Interviewer: The target is a bacterial BolA family transcriptional regulator, with this sequence: MTMAATIEDKLTAALSPERLEVEDQSHQHAGHAGAREGGESHFAVIIVADIFQGMSRLARQRLVNETLQVELAGAIHALSIRAITPDEVR

The starting design is a 64-residue minibinder: QNYLTVEQEKDGDKLVMELEFDDDILDLHPYIRSPDGDKPGKFSAKEYDKGFDKLEKKLKEAEQ

Co-folded model of the target and the binder:
């Protein structure tokens, strides 16, 4: 199972998003193969969920971070988050 | 103006959380600054929680 799939599964289960997109951006940092430890990963997340209603952007980031705390303690190096409500999309 | 940095001390290292703002996107960059150089931040849940508390406090102070 990829890290992107793990992120999708955990965010879906915890936050019940209307829309969730996870992009692995580690490709942009493809350096020397095997020269550094693996597990350096960059992900961009777009998550649209009603649960964010009434939450500041920092609070939304914190909630996503808490949901993914195991992954963030492990393989994830950087996380770019757009956390919005369905009303904000439209 | 577009980002905030907070630090925690851990055994001679600094656990750094850097939050960058770009419109409605937030980039969170956790890393560890040590005498040997910077490396990717593998923070515990407690360390992340502390970092977010510090970020919230800094944002509140900036609003004064």
């Amino acid at each position: 199972m990829t890290m992107a799939a793990t992120i999708e599964d955990k965010l879906t289960a915890a936050l019940s998003p209307e829309r969730l997109e996870v992009e692995d951006q580690s490709h942009q940092h493809a350096g020397h193969a095997g020269a550094r430890e693996g597990g350096e990963s960059h992900f961009a997340v777009i998550i649209v969920a009603d649960i964010f209603q009434g939450m500041s952007r920092l609070a939304r980031q914190r909630l996503v971070n808490e949901t993914l705390q195991v992954e963030l303690a492990g393989a994830i190096h950087a996380l770019s988050i757009r956390a919005i409500t369905p009303d904000e999309v439209r | 103006q577009n980002y905030l940095t907070v630090e925690q001390e851990k055994d001679g290292d600094k656990l750094v959380m850097e939050l960058e703002f770009d419109d409605d996107i937030l980039d969170l960059h956790p890393y560890i600054r040590s005498p040997d150089g910077d490396k990717p931040g593998k923070f515990s849940a407690k360390e992340y929680d502390k970092g977010f508390d510090k970020l919230e406090k800094k944002l509140k102070e900036a609003e004064q």

Where do they meet?

Designer: The binder's third strand lies along the target strand carrying Ser80, Ile81 and Arg82. Its helix covers a helical stretch of the target, where hydrophobic Leu58 sits among Arg57, Gln61, Arg62 and Asn65. All structures and outcomes here are predictions, with no measurements behind them.

Interviewer: What does Asp49Ser do in the binder's helix?

Designer: The candidate ranks about the same. A salt bridge to target Arg62 becomes a hydrogen bond, while a negative charge near target Glu66 disappears. The lost attraction and relieved repulsion may cancel.

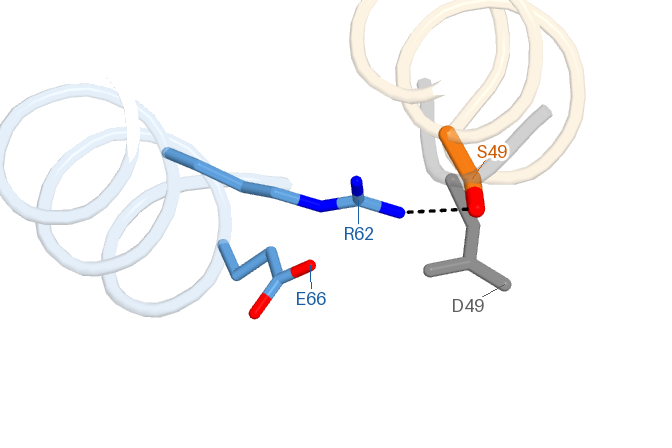
Asp49Ser, with the old side chain gray, the new one orange, and target Arg62 and Glu66 blue. These views use one predicted model apiece and draw its polar contacts as dashes; a bond that most other predictions lack is treated as absent in the text.

Interviewer: And Leu26Ile, in the third strand?

Designer: Predicted affinity is essentially unchanged. Both isomers touch target Arg57 and Gln61 and pair with the backbone of target Ile81, so the altered branching seems tolerated.

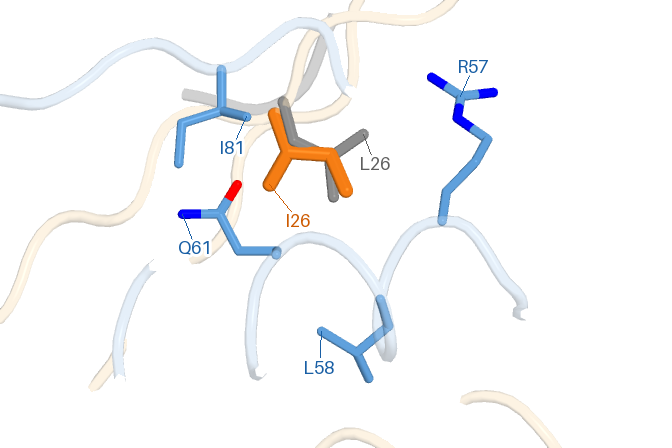
Leu26Ile beside target Arg57, Leu58, Gln61 and Ile81.

Interviewer: What about the loop swap Lys42Thr?

Designer: The predicted effect is neutral. Threonine rests against target Ala73 as lysine does, suggesting that this contact needs neither length nor charge.

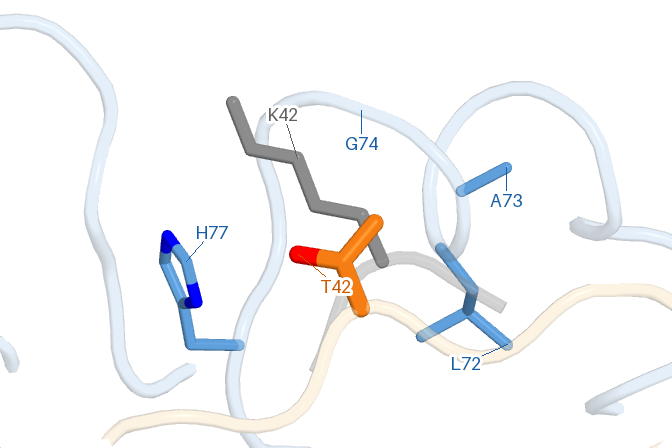
Lys42Thr with target Leu72, Ala73, Gly74 and His77.

Interviewer: How does Leu55Arg fare in the helix?

Designer: It ranks far worse. Leucine makes a hydrophobic contact with target Leu58, whereas the arginine candidate cannot be placed reliably. Burying a charge against that nonpolar side chain is probably too costly.

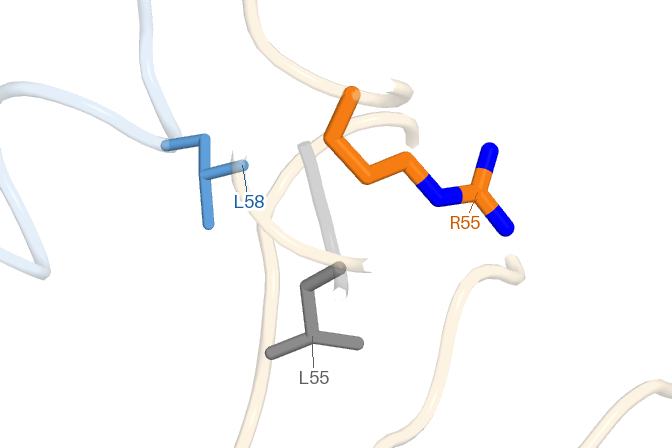
Leu55Arg laid onto the earlier design's pose, with target Leu58.

Interviewer: And Phe52Lys, a helical turn away?

Designer: Predicted affinity is much lower. The phenylalanine nestles among target Leu58, Gln61, Arg62 and Asn65, and with lysine the binding arrangement becomes uncertain. A flexible, charged chain presumably cannot replace the ring's broad nonpolar surface.

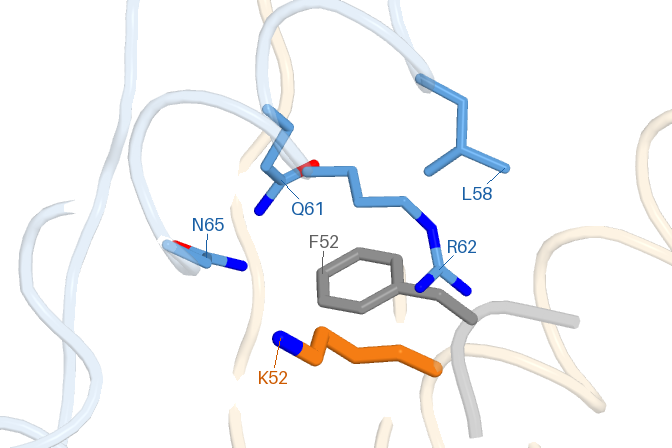
Phe52Lys among target Leu58, Gln61, Arg62 and Asn65.

Interviewer: What comes of Ile25Val, in the third strand?

Designer: The ranking hardly moves. Valine is a carbon smaller but still reaches target Arg82, and it keeps the beta branching that suits a strand.

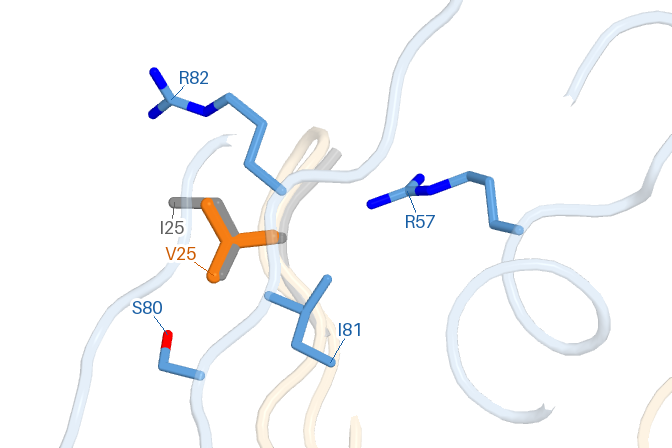
Ile25Val with target Arg57, Ser80, Ile81 and Arg82.

Interviewer: What about Ala45Pro, early in the helix?

Designer: It is level with the running best. Alanine only grazes target Gln69, and proline makes fuller contact without evident benefit. Helices often accept proline near their beginning, which may explain the tolerance.

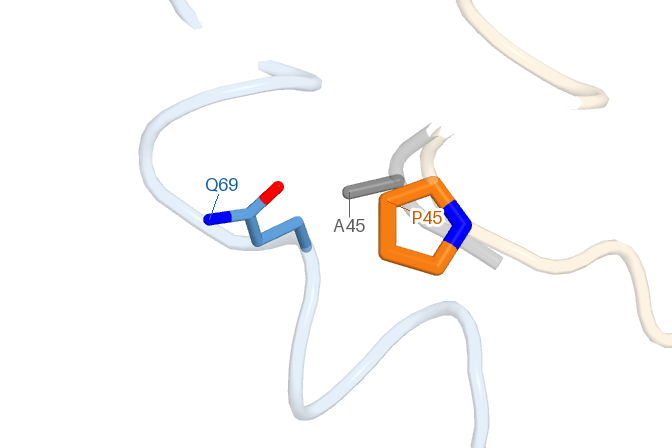
Ala45Pro beside target Gln69.

Interviewer: And Glu56Gln, farther along?

Designer: Predicted affinity stays about the same. Glutamine keeps the contact with target Leu58 but gives up the salt bridge to target Arg62, so that bridge looks dispensable here.

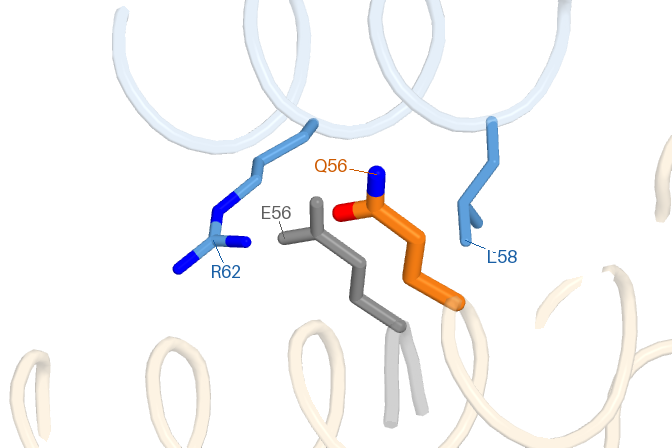
Glu56Gln with target Leu58 and Arg62.

Interviewer: How does Glu56Ile compare?

Designer: It is far inferior by the score, and no dependable complex emerges. Losing the bridge to target Arg62 is an unlikely explanation, since glutamine loses it too. Isoleucine's beta branch may fit poorly in the helix or against target Leu58.

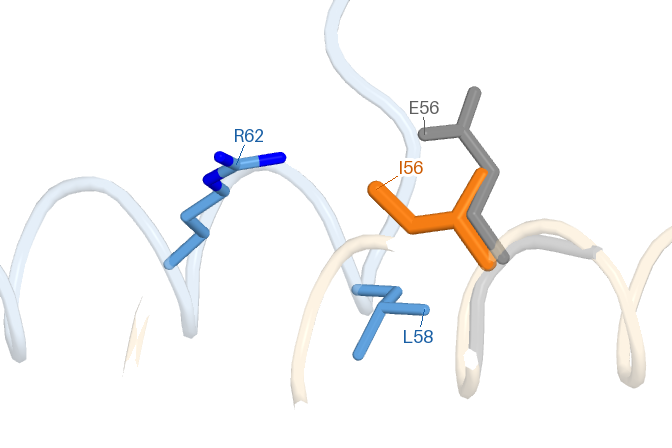
Glu56Ile with target Leu58 and Arg62.

Interviewer: What does Phe52Arg do?

Designer: The predicted effect is strongly negative. As with lysine, the binder's placement is unclear. Arginine has a flat end group, but replacing the ring with a positive charge beside target Arg62 probably costs packing and adds repulsion.

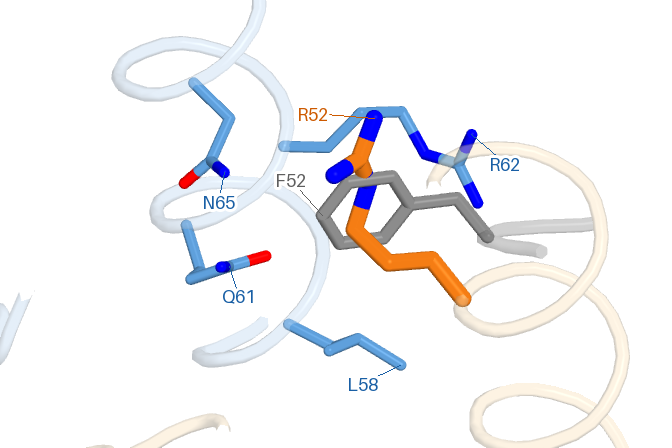
Phe52Arg among target Leu58, Gln61, Arg62 and Asn65.

Interviewer: Back in the strand, what about Leu26Val?

Designer: It ranks roughly level. Valine preserves the contacts with target Arg57 and Gln61 and the backbone pairing with target Ile81. Elsewhere, binder Phe21 gains contact with target Arg57, while binder Asp27 no longer rests against target Ser80.

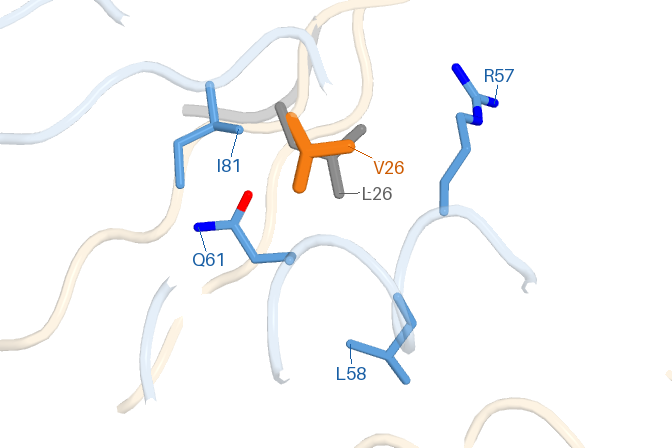
Leu26Val beside target Arg57, Leu58, Gln61 and Ile81.

Interviewer: And Asp23Thr, in the loop before that strand?

Designer: There is no appreciable change in rank. The hydrogen bond to target Arg57 involves the backbone and survives the swap. Binder Asp22 gains a backbone hydrogen bond to the same arginine, to little effect.

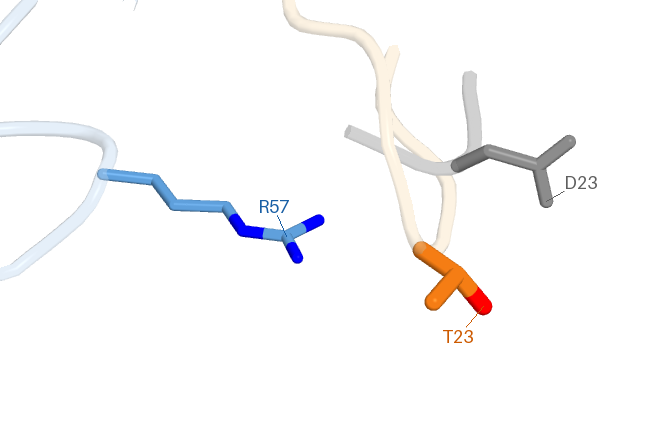
Asp23Thr beside target Arg57.

Interviewer: How does Ala45Lys fare?

Designer: Its predicted effect is negligible. Like proline, lysine turns a glancing touch on target Gln69 into fuller contact that seems to count for little. The starting design remains the running best, with no swap retained.

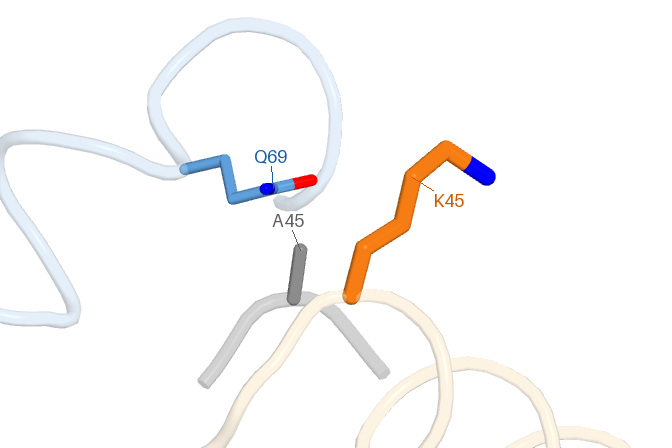
Ala45Lys beside target Gln69.

Interviewer: What about Pro30Ile, in the third strand?

Designer: It ranks higher and becomes the running best. Proline only brushes target His77, whereas isoleucine pairs its backbone with that of target Leu79. Proline lacks an amide hydrogen and restricts the backbone, so removing it plausibly lets the strands pair further.

The pose also shifts. Binder Leu19 meets target Leu58, and binder Asp27 takes over packing and a salt bridge with target Arg82, which binder Asp24 and Ile25 leave. The gain may therefore owe more to this rearrangement than to isoleucine's side chain.

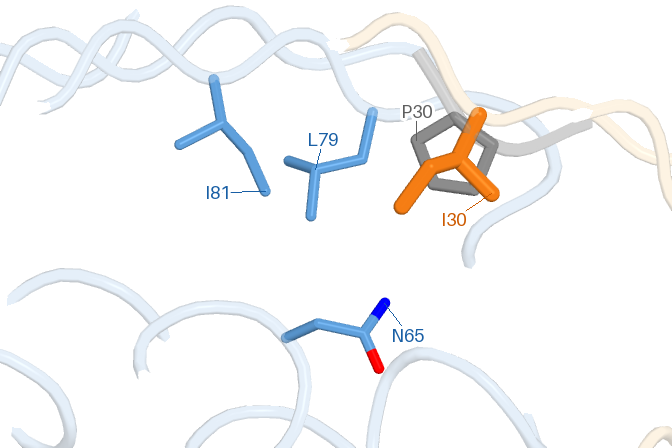
Pro30Ile, with the old binder laid onto the new pose, near target Asn65, Leu79 and Ile81.

Interviewer: With Ile30 carried forward, what does Glu56Leu do?

Designer: It ranks about the same and is not kept. In this pose, both side chains lie against target Leu58 with no salt bridge. Other contacts trade off: binder Leu59 gains target Leu58, for instance, while binder Glu63 loses its bridge to target Arg57. Tolerance of leucine fits the idea that isoleucine's branching is the trouble here, though the backgrounds differ.

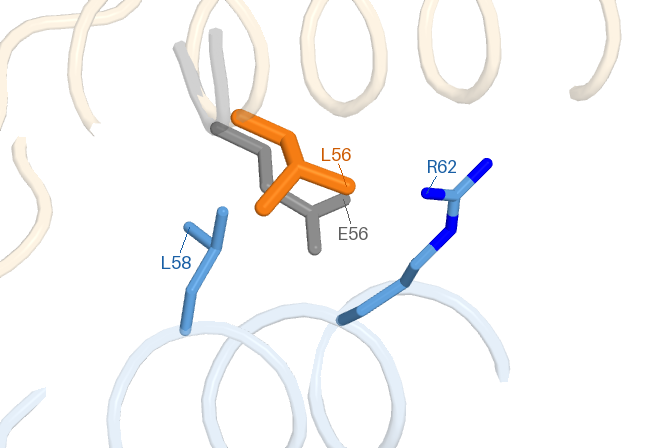
Glu56Leu with target Leu58 and Arg62.

Interviewer: And Leu26Met?

Designer: Predicted affinity is much higher, making this the running best. Like leucine in this pose, methionine touches target Arg57 and Gln61, with a backbone hydrogen bond to the latter. Binder Ile25 replaces Asp27 in packing against target Arg82, and binder Asp23 and Glu63 lose their links to target Arg57.

These contacts do not explain so large a gain. An unbranched, flexible chain may settle in more comfortably than leucine, isoleucine or valine, although the latter two are compared only in the starting background.

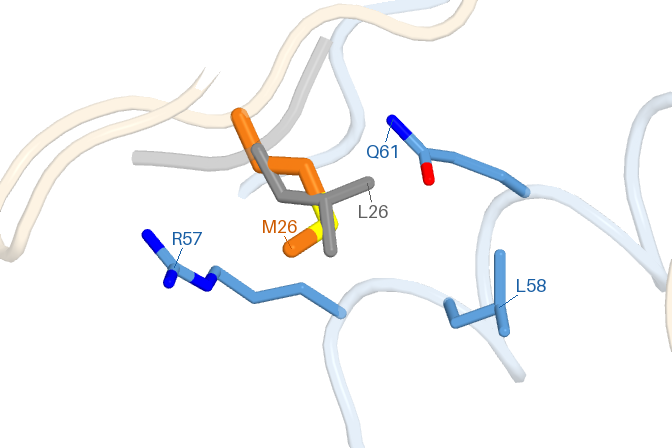
Leu26Met beside target Arg57, Leu58 and Gln61.

Interviewer: On top of Leu26Met/Pro30Ile, what comes of Asp23Gly?

Designer: The predicted effect is negative, so aspartate stays. Either residue only skims target Arg57, but the surroundings change. Binder Met26 loses its packing against target Gln61, and a backbone hydrogen bond to target Arg57 passes from binder Asp22 to Asp24. New contacts, binder Asp22 with target Arg82 and binder Ile25 with target Ile84, do not compensate. Glycine may loosen the turn that positions the strand.

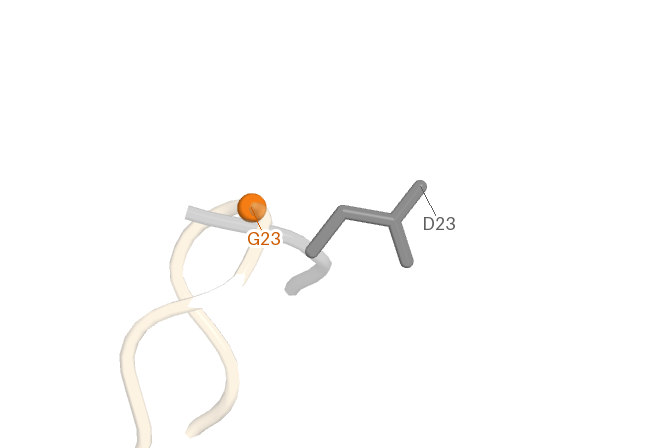
Asp23Gly, with no target residue close enough to be drawn.

Interviewer: What does Asp49Ser do in this background?

Designer: It ranks lower and is dropped. Again the salt bridge to target Arg62 becomes a hydrogen bond and the like charge near target Glu66 goes, while binder Ile25 gains a backbone hydrogen bond to target Arg57. The same swap is neutral in the starting design, so the bridge may matter more in the shifted pose, though the local contacts do not show why.

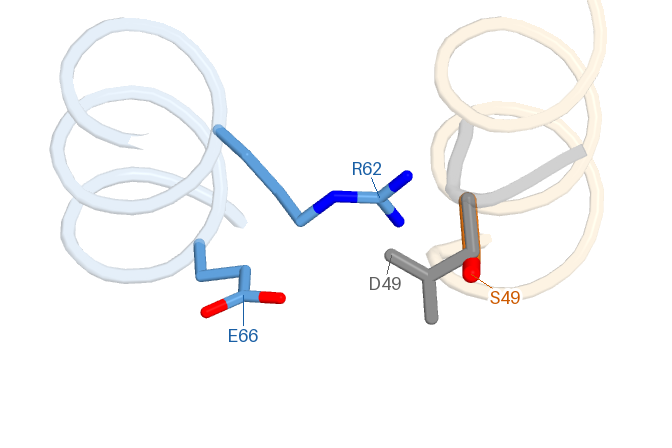
Asp49Ser with target Arg62 and Glu66.

Interviewer: Which design is best overall?

Designer: Leu26Met/Pro30Ile, which ranks far better than the start. Its sequence is: QNYLTVEQEKDGDKLVMELEFDDDIMDLHIYIRSPDGDKPGKFSAKEYDKGFDKLEKKLKEAEQ

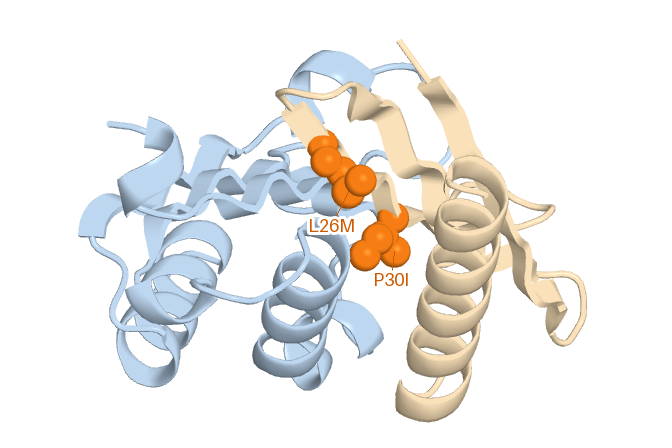
The whole final complex, with the target pale blue, the binder pale orange, and the Leu26Met/Pro30Ile side chains as orange spheres.

Interviewer: So what does this target want from a binder?

Designer: The predictions favor an extended strand pairing, with binder Leu28, Ile30 and Ile32 bonding backbone to backbone with target Ile81, Leu79 and His77. That suggests a strand-friendly residue instead of proline at binder position 30. They also favor flexible, hydrophobic methionine at position 26, against target Arg57 and Gln61.

On the binder's helix, they favor aromatic Phe52 and nonpolar Leu55 over target Leu58. Acidic binder residues complement the target's arginines, with Asp27 facing Arg82, and Asp49, Asp53 and Glu56 facing Arg62. Of these, Asp49 has the clearest support for being kept. Binder positions 42 and 45 look permissive, at least in the starting pose. The changes to avoid, by these predictions, are positive charges at binder positions 52 and 55, beta-branched isoleucine at 56, and glycine at 23.